# Side-chain replacements in a minibinder against an archaeal nucleotidyltransferase domain

A lone glutamate stands among the largely nonpolar helical residues that line this binding site. The target is a nucleotidyltransferase domain-containing protein from Euryarchaeota, and the binder is a 67-residue minibinder that meets it with two helices.

Target sequence: MFDDTNILSGVSFTLLRFLGRHYRDGYYVRELARLLEIGVGSASVSLARLADAGLVHREERGRLVIYQAAMESPLLREVKVCATLIELNPLILRLRGDGVMRAILFGSAATGDDTHESDIDLLIETDDARAVAACIASAQAGLDREISPLILTPREFRSLKIADPALYERICAGKVLIEEEP

Starting binder: SPQQSEGVFRRAAARYRRKIEVGRRELAAAEADEDMDPEARRRRIRKLRELIEGLRELLAKVEAVLQ

In silico complex, binder last:
């Protein structure tokens, strides 16, 4: 029996992850149920609770109701970032096993502004770009979204600060996934 | 160090714990506010409880990664 009392458990989390990554669009309950392979009744109950909690917007269109992510919700943004971090954890562990010294998630996925079409932007600082590229290619098969790696040696990363300071600042504002002490 | 992938998850957990504590204080204040319109008070209590439960679930997901 699934626990429906928690707005971020099972079905509700699945709905929020989808709606949050499709935040420009609204969806009917039957569409969400079909797309996500969940029961219509369960989806309906969960969406009503998410709307009551302010995580989705509910709009009536005739006899049907449209649900859309409430992007003004800080909790929704936390859900989106958390979902991405969890999805990336297997890759993080493999990169650490390969001796990667620094990895940073940056761009829209790091702030929760991402869509299902957004790349997952990763800075990876390494002396072994081939091993990292192979690791990412292998991990890509288990992810819905494209990983967009920027694989740099430590020297190249230091040089980036001068060569492209705007990009460097974007990267450094991201979520540090791996960091070895200097 | 086995702690480094844990760093981002540890920071997320700490952030969620702080937000839960803030939510608990706001919930207690709403529960004690007998001057508020009764319907508005019930809605605020319900929203705060859902927020706290949502944050608890995020914390649990992150803690599962951390072991």
């Amino acid at each position: 029996m699934f626990d429906d009392t928690n707005i971020l458990s099972g079905v509700s989390f699945t709905l929020l992850r989808f709606l949050g990554r499709h935040y420009r669009d609204g969806y009917y309950v039957r569409e969400l149920a079909r797309l996500l392979e969940i029961g219509v009744g369960s989806a309906s109950v969960s969406l009503a609770r998410l709307a009551d909690a302010g995580l989705v917007h509910r709009e009536e269109r005739g006899r049907l109701v449209i649900y859309q992510a409430a992007m003004e919700s800080p909790l929704l943004r936390e859900v989106k970032v958390c979902a991405t971090l969890i999805e990336l954890n297997p890759l993080i562990l493999r990169l650490r096993g390969d001796g990667v010294m620094r990895a940073i998630l940056f761009g829209s996925a790091a702030t929760g502004d991402d869509t299902h079409e957004s790349d997952i932007d990763l800075l990876i600082e390494t002396d072994d770009a081939r091993a990292v590229a192979a690791c990412i290619a292998s991990a890509q098969a288990g992810l819905d979204r494209e990983i967009s790696p920027l694989i740099l040696t430590p020297r190249e990363f230091r040089s980036l600060k001068i060569a492209d300071p705007a990009l460097y600042e974007r990267i450094c504002a991201g979520k540090v996934l791996i960091e070895e002490e200097p | 160090s086995p702690q480094q992938s844990e760093g981002v998850f540890r920071r997320a957990a700490a952030r969620y714990r702080r937000k839960i504590e803030v939510g608990r204080r706001e919930l207690a204040a709403a529960e004690a506010d007998e001057d508020m319109d009764p319907e508005a008070r019930r809605r605020r209590i319900r929203k705060l409880r859902e927020l706290i439960e949502g944050l608890r679930e995020l914390l649990a997901k992150v803690e599962a990664v951390l072991q």

That glutamate, target E78, initially touches binder R15, Y16, K19 and L58. All structures and binding outcomes here are computed predictions, not measurements. Each mutant is made from the best design so far and compared with it.

Mutant 1. How does F9R affect this binder? Result: It probably underperforms the starting design. In the binder's first helix, F9 rests against target L85 and N89. The arginine mutant cannot be placed reliably, so its contacts are unknown, but a charge is presumably a poor substitute for a nonpolar ring beside leucine.

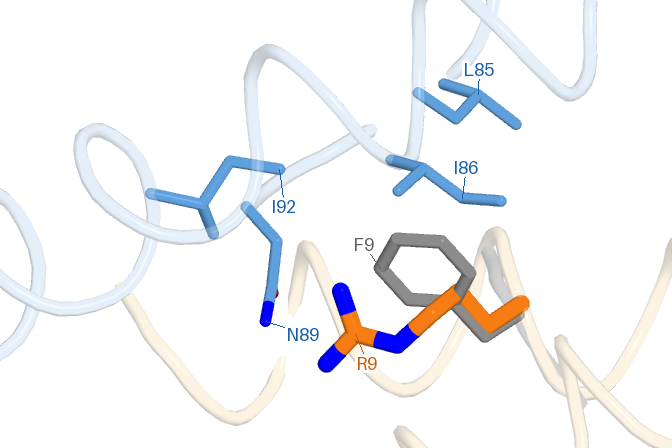
F9R is overlaid on the earlier pose, with the old side chain gray, the new one orange, and target L85, I86, N89 and I92 blue. Throughout, dashed lines are the polar contacts of just the one model drawn; the discussion ignores those that don't recur across predictions.

Mutant 2. True or false: with E57R, the binder no longer binds as well? Result: True, it is predicted to bind less well. In the second helix, binder E57 hydrogen-bonds to target N6 and touches L8 and S9 in the same loop. No dependable pose emerges with arginine, whose length or positive charge may not suit that loop.

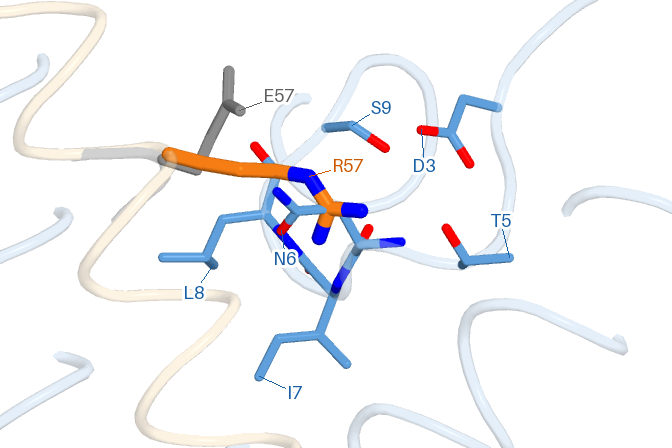
E57R is overlaid on the earlier pose beside target N6, I7, L8 and S9.

Mutant 3. Does the E6D mutant bind less well than the best design so far? Result: No, it is predicted to bind better, and E6D is carried forward. Both acidic side chains merely graze target R96 from the first helix, so the contacts do not explain the gain.

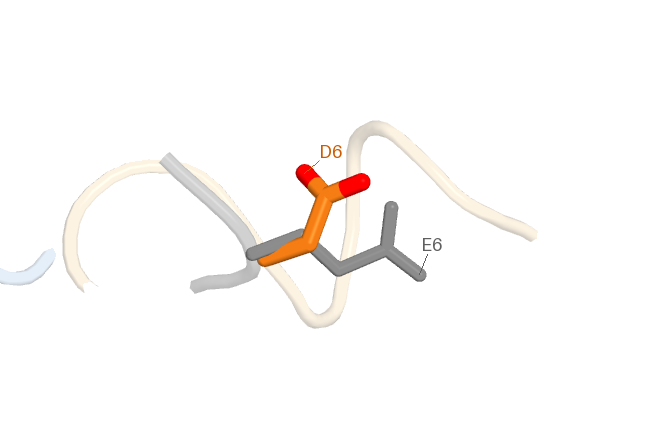
E6D is shown with no target residue near enough to draw.

Mutant 4. Does L58F push affinity up or down? Result: Far down, in the prediction. Binder L58, in the second helix, nestles among target L8, E78, V79 and C82. Phenylalanine keeps the nonpolar character but gives no trustworthy pose, suggesting that this space cannot take a larger, rigid ring.

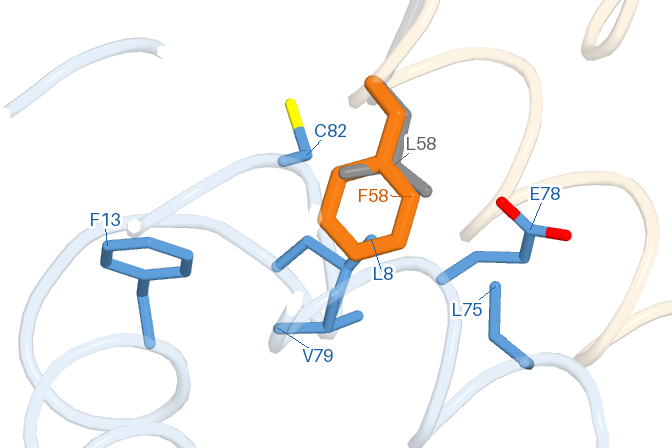
L58F is overlaid on the earlier pose among target L8, E78, V79 and C82.

Mutant 5. Does the binder gain or lose affinity with F9Y and L51Y together? Result: It loses a great deal of predicted affinity. Beforehand, binder F9 lies against target L85, I86 and N89, while binder L51 meets target L75 from the second helix. The mutant's placement is uncertain. A buried hydroxyl at position 9 or added bulk at 51 could be responsible, but their effects cannot be separated.

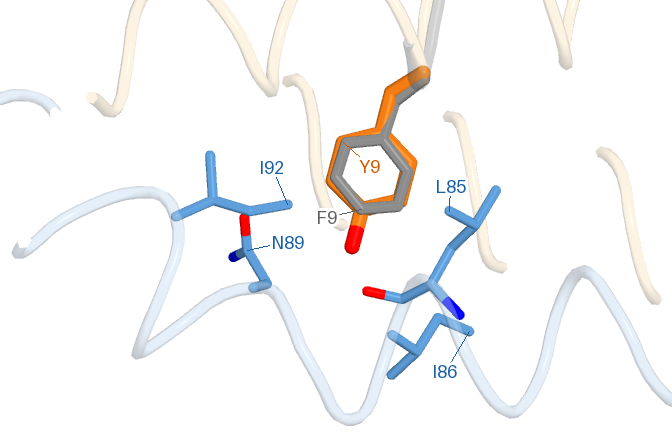
F9Y is overlaid on the earlier pose near target L85, I86, N89 and I92.

Mutant 6. Would R15A with E57D leave the binder binding any differently? Result: Yes, more strongly in the model, and both replacements are kept. In the first helix, alanine gives up binder R15's salt bridge to target E78, but also removes a positive charge near target K175. Binder D57 still touches target N6 and L8, and adds hydrogen bonds to target N6 and the I7 backbone. Elsewhere, binder L51 loses touch with target L75. The shorter acid may fit the loop better, or less repulsion may help; neither replacement is tested alone.

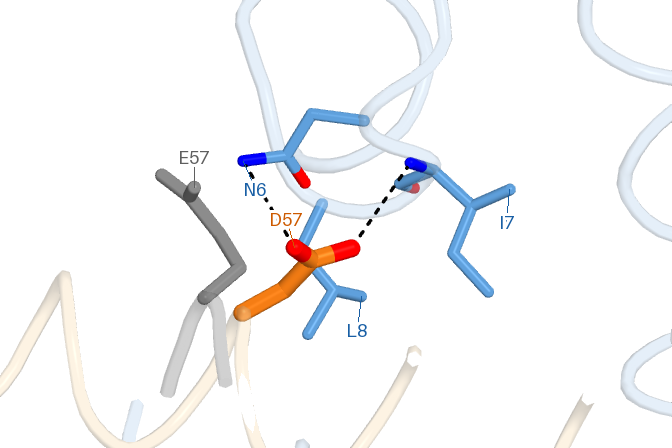
E57D is shown beside target N6, I7 and L8.

Mutant 7. How does G54I compare with the best design so far? Result: It probably underperforms by a wide margin. Binder G54, in the second helix, only brushes target I7, L8 and L75, and the isoleucine mutant has no reliable pose. Glycine's lack of a side chain likely lets the helix approach closely, leaving little room for a branched residue.

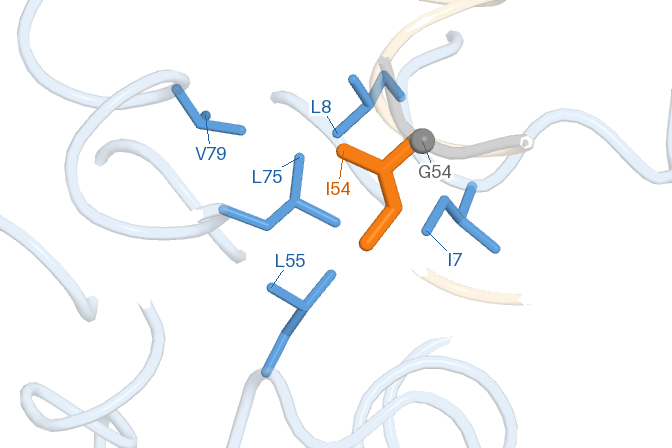
G54I is overlaid on the earlier pose among target I7, L8, L55, L75 and V79.

Mutant 8. True or false: E50L weakens binding? Result: False, predicted binding improves, and E50L is retained. In the best design so far, binder E50 skims target D52, A53 and L75 from the second helix, whereas leucine settles against target A53. Binder L51 also regains target L75, binder E53 meets target I7, and binder D57 hydrogen-bonds to the target L8 backbone. A nonpolar partner for alanine's methyl group may seat the whole helix better.

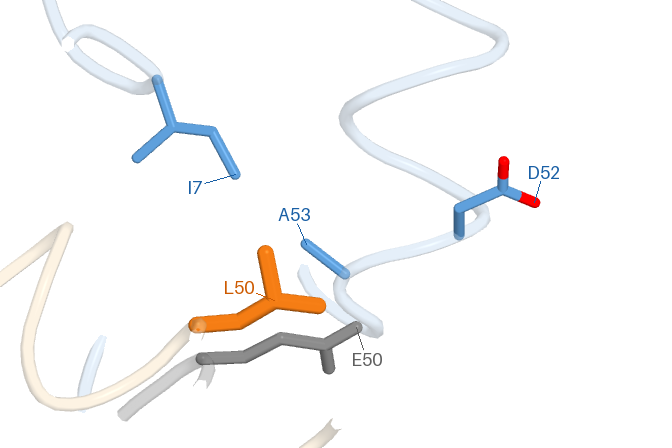
E50L is shown with target I7, D52 and A53.

Mutant 9. Does the mutant carrying Q4I and R11A bind less well? Result: Yes, it is expected to bind far less well. Binder Q4, in the opening loop, has no lasting target contact at this stage, while binder R11, in the first helix, hydrogen-bonds to the target V176 backbone. The mutant cannot be positioned with confidence. Alanine's side chain cannot make that bond, a plausible cause, although Q4I may also contribute.

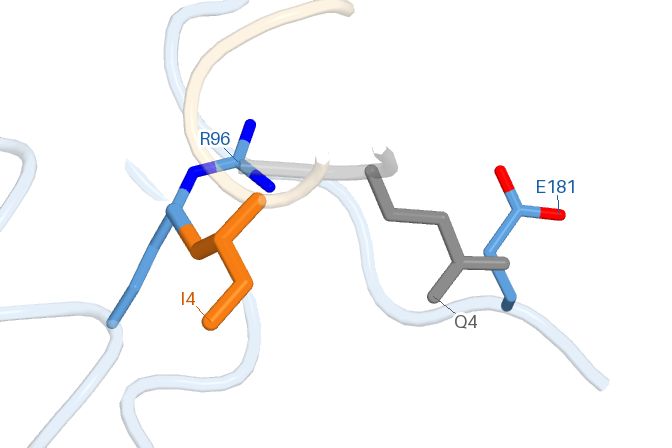
Q4I is shown with target R96 and E181.

Mutant 10. Which way does E53W move affinity? Result: Down, by prediction. From the second helix, binder E53 touches target T5 and I7, hydrogen-bonds to the target N6 backbone and forms a salt bridge with target R49. Tryptophan trades those polar links for a bond to the target T5 backbone, and spreads over target F2, D3, T5 and I7. Covering the target's possibly mobile chain end may not repay the cost of accommodating so large a ring.

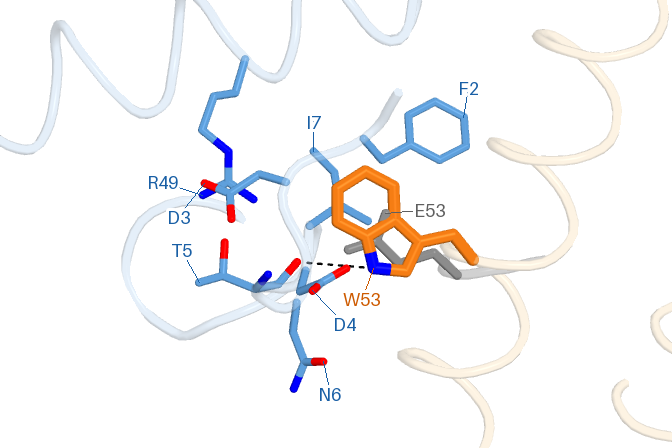
E53W is shown with target F2, D3, T5, N6, I7 and R49.

Mutant 11. Does the V8Y mutant gain or lose affinity? Result: Its computed affinity falls sharply. Binder V8, in the first helix, sits against target L85, V176 and L177. Tyrosine keeps these partners and reaches target K175, and binder Y16 gains a hydrogen bond to target E78. However, binder F9 loses target I86, so the larger ring may disturb the neighbouring nonpolar fit.

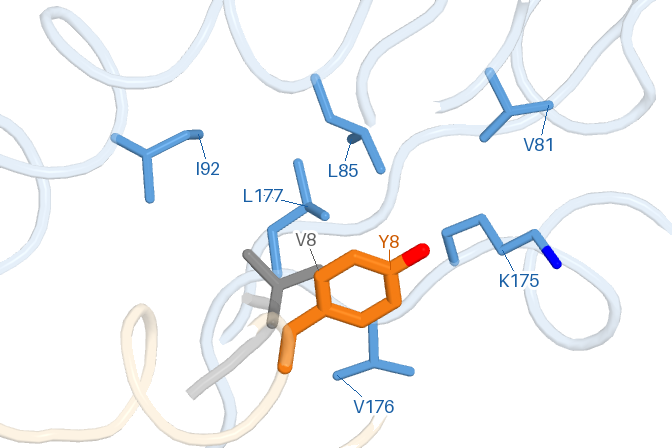
V8Y is shown with target L85, K175, V176 and L177.

Mutant 12. Would L51Q make any difference to binding? Result: Yes, modelled binding is stronger, and L51Q is carried forward. Glutamine preserves leucine's contact with target L75 and adds a hydrogen bond to the target A53 backbone. Binder K47 now meets target A53 and binder L50 meets target D52, while binder V8 loses target V176. The amide plausibly helps by satisfying a backbone group without sacrificing local packing.

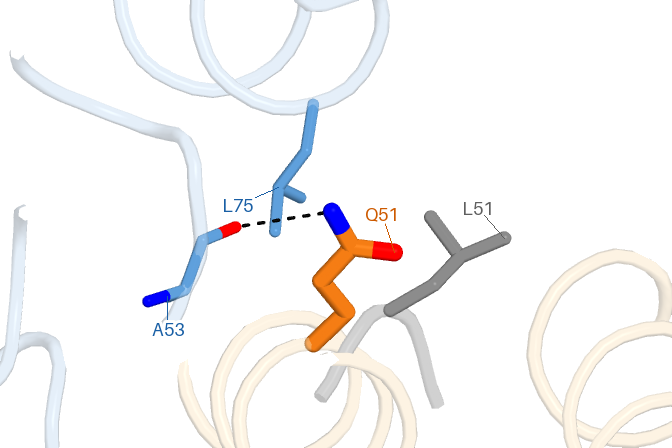
L51Q is shown with target A53 and L75.

Mutant 13. How does E53R affect the binder? Result: It probably matches the best design so far, and E53 stays. Arginine lies against target N6 and I7, but lacks glutamate's bond to the target N6 backbone and its salt bridge with target R49. Those links therefore seem dispensable, which suggests that tryptophan's difficulty here lies in its shape or nonpolar bulk.

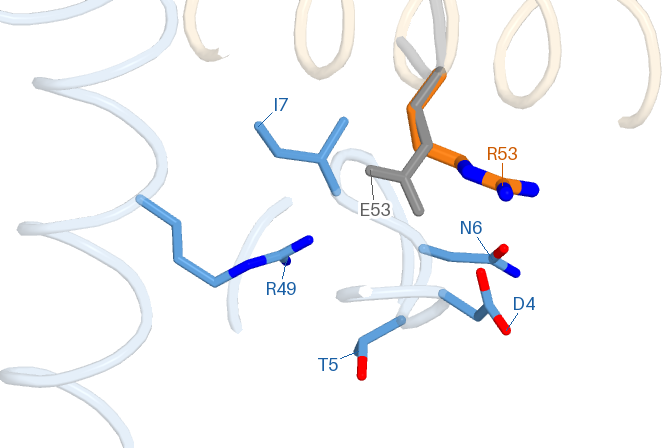
E53R is shown with target T5, N6, I7 and R49.

Mutant 14. True or false: with R46Y and K61V, the binder no longer binds as well? Result: True, predicted binding is much weaker. Both positions lie in the second helix. Binder R46 forms a salt bridge with target D52, though close to the like charge of target R49. Binder K61 lies along target F13 and I86 and hydrogen-bonds to the target L8 backbone. No reliable pose emerges for the mutant. Tyrosine lacks the charge and valine lacks the reach and amine, so either could be responsible.

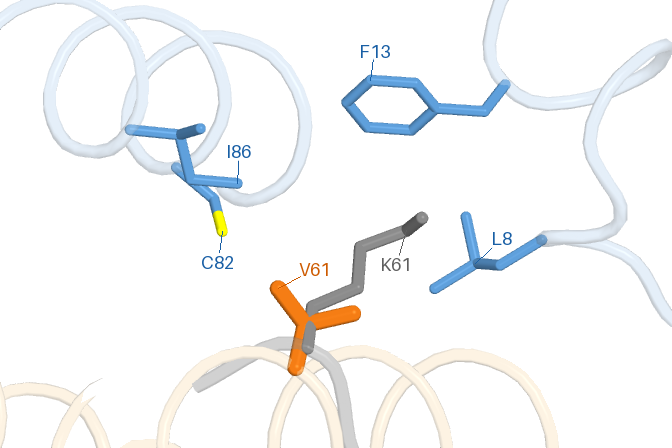
K61V is shown with target L8, F13, C82 and I86.

Mutant 15. Does the Q3Y mutant bind less well? Result: No, it is predicted to bind about as well, and Q3 stays. Neither side chain makes a lasting target contact from the binder's opening loop, which likely explains the indifference.

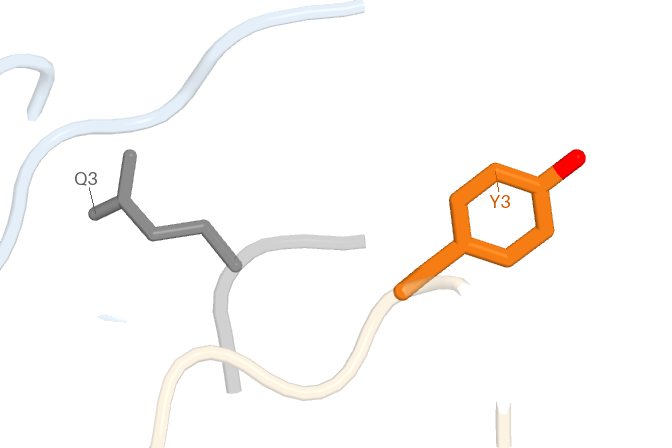
Q3Y is shown with the old binder overlaid on the new pose and no target residue near enough to draw.

Mutant 16. Do L58D and K61E together push affinity up or down? Result: Steeply down, according to the model. The mutant cannot be placed dependably. In the earlier pose, aspartate would bring a negative charge among target L8, V79 and C82, next to acidic E78. Glutamate could not donate binder K61's hydrogen bond to the target L8 backbone. Both are plausible penalties, but neither is isolated.

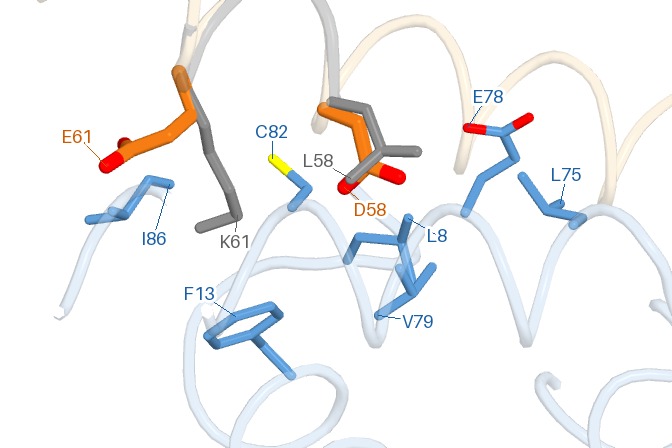
L58D and K61E are overlaid on the earlier pose among target L8, F13, E78, V79, C82 and I86.

The best design overall is mutant 12, which carries E6D, R15A, E50L, L51Q and E57D. It is predicted to bind far better than the starting design, with a confidently modelled interface.

Final binder: SPQQSDGVFRRAAAAYRRKIEVGRRELAAAEADEDMDPEARRRRIRKLRLQIEGLRDLLAKVEAVLQ

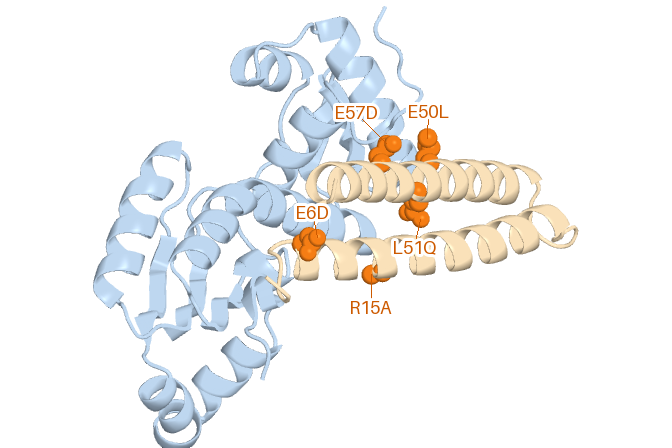
The whole final complex shows the target in pale blue and the binder in pale orange, with side chains that differ from the start as orange spheres.

For this target, the predictions favor closely fitted nonpolar side chains: binder V8 against target L85 and L177, binder F9 against target L85, I86 and N89, and binder L58 among target L8, E78, V79 and C82. They also favor leucine at binder position 50 over target A53, and glycine at binder position 54.

Around these, they favor polar side chains that reach the target backbone: binder Q51 to target A53, binder D57 to target I7 and L8, binder R11 to target V176, and binder K61 to target L8. Support for the last three comes from paired replacements. Target E78 remains partnered by binder Y16 and K19, without an arginine at binder position 15. Aspartate is preferred at binder position 6 for no evident reason, while position 53 accepts glutamate or arginine.

The predictions disfavor larger side chains at binder positions 8, 54 and 58, arginine at 9 or 57, and tryptophan at 53, even where the extra bulk touches more of the target.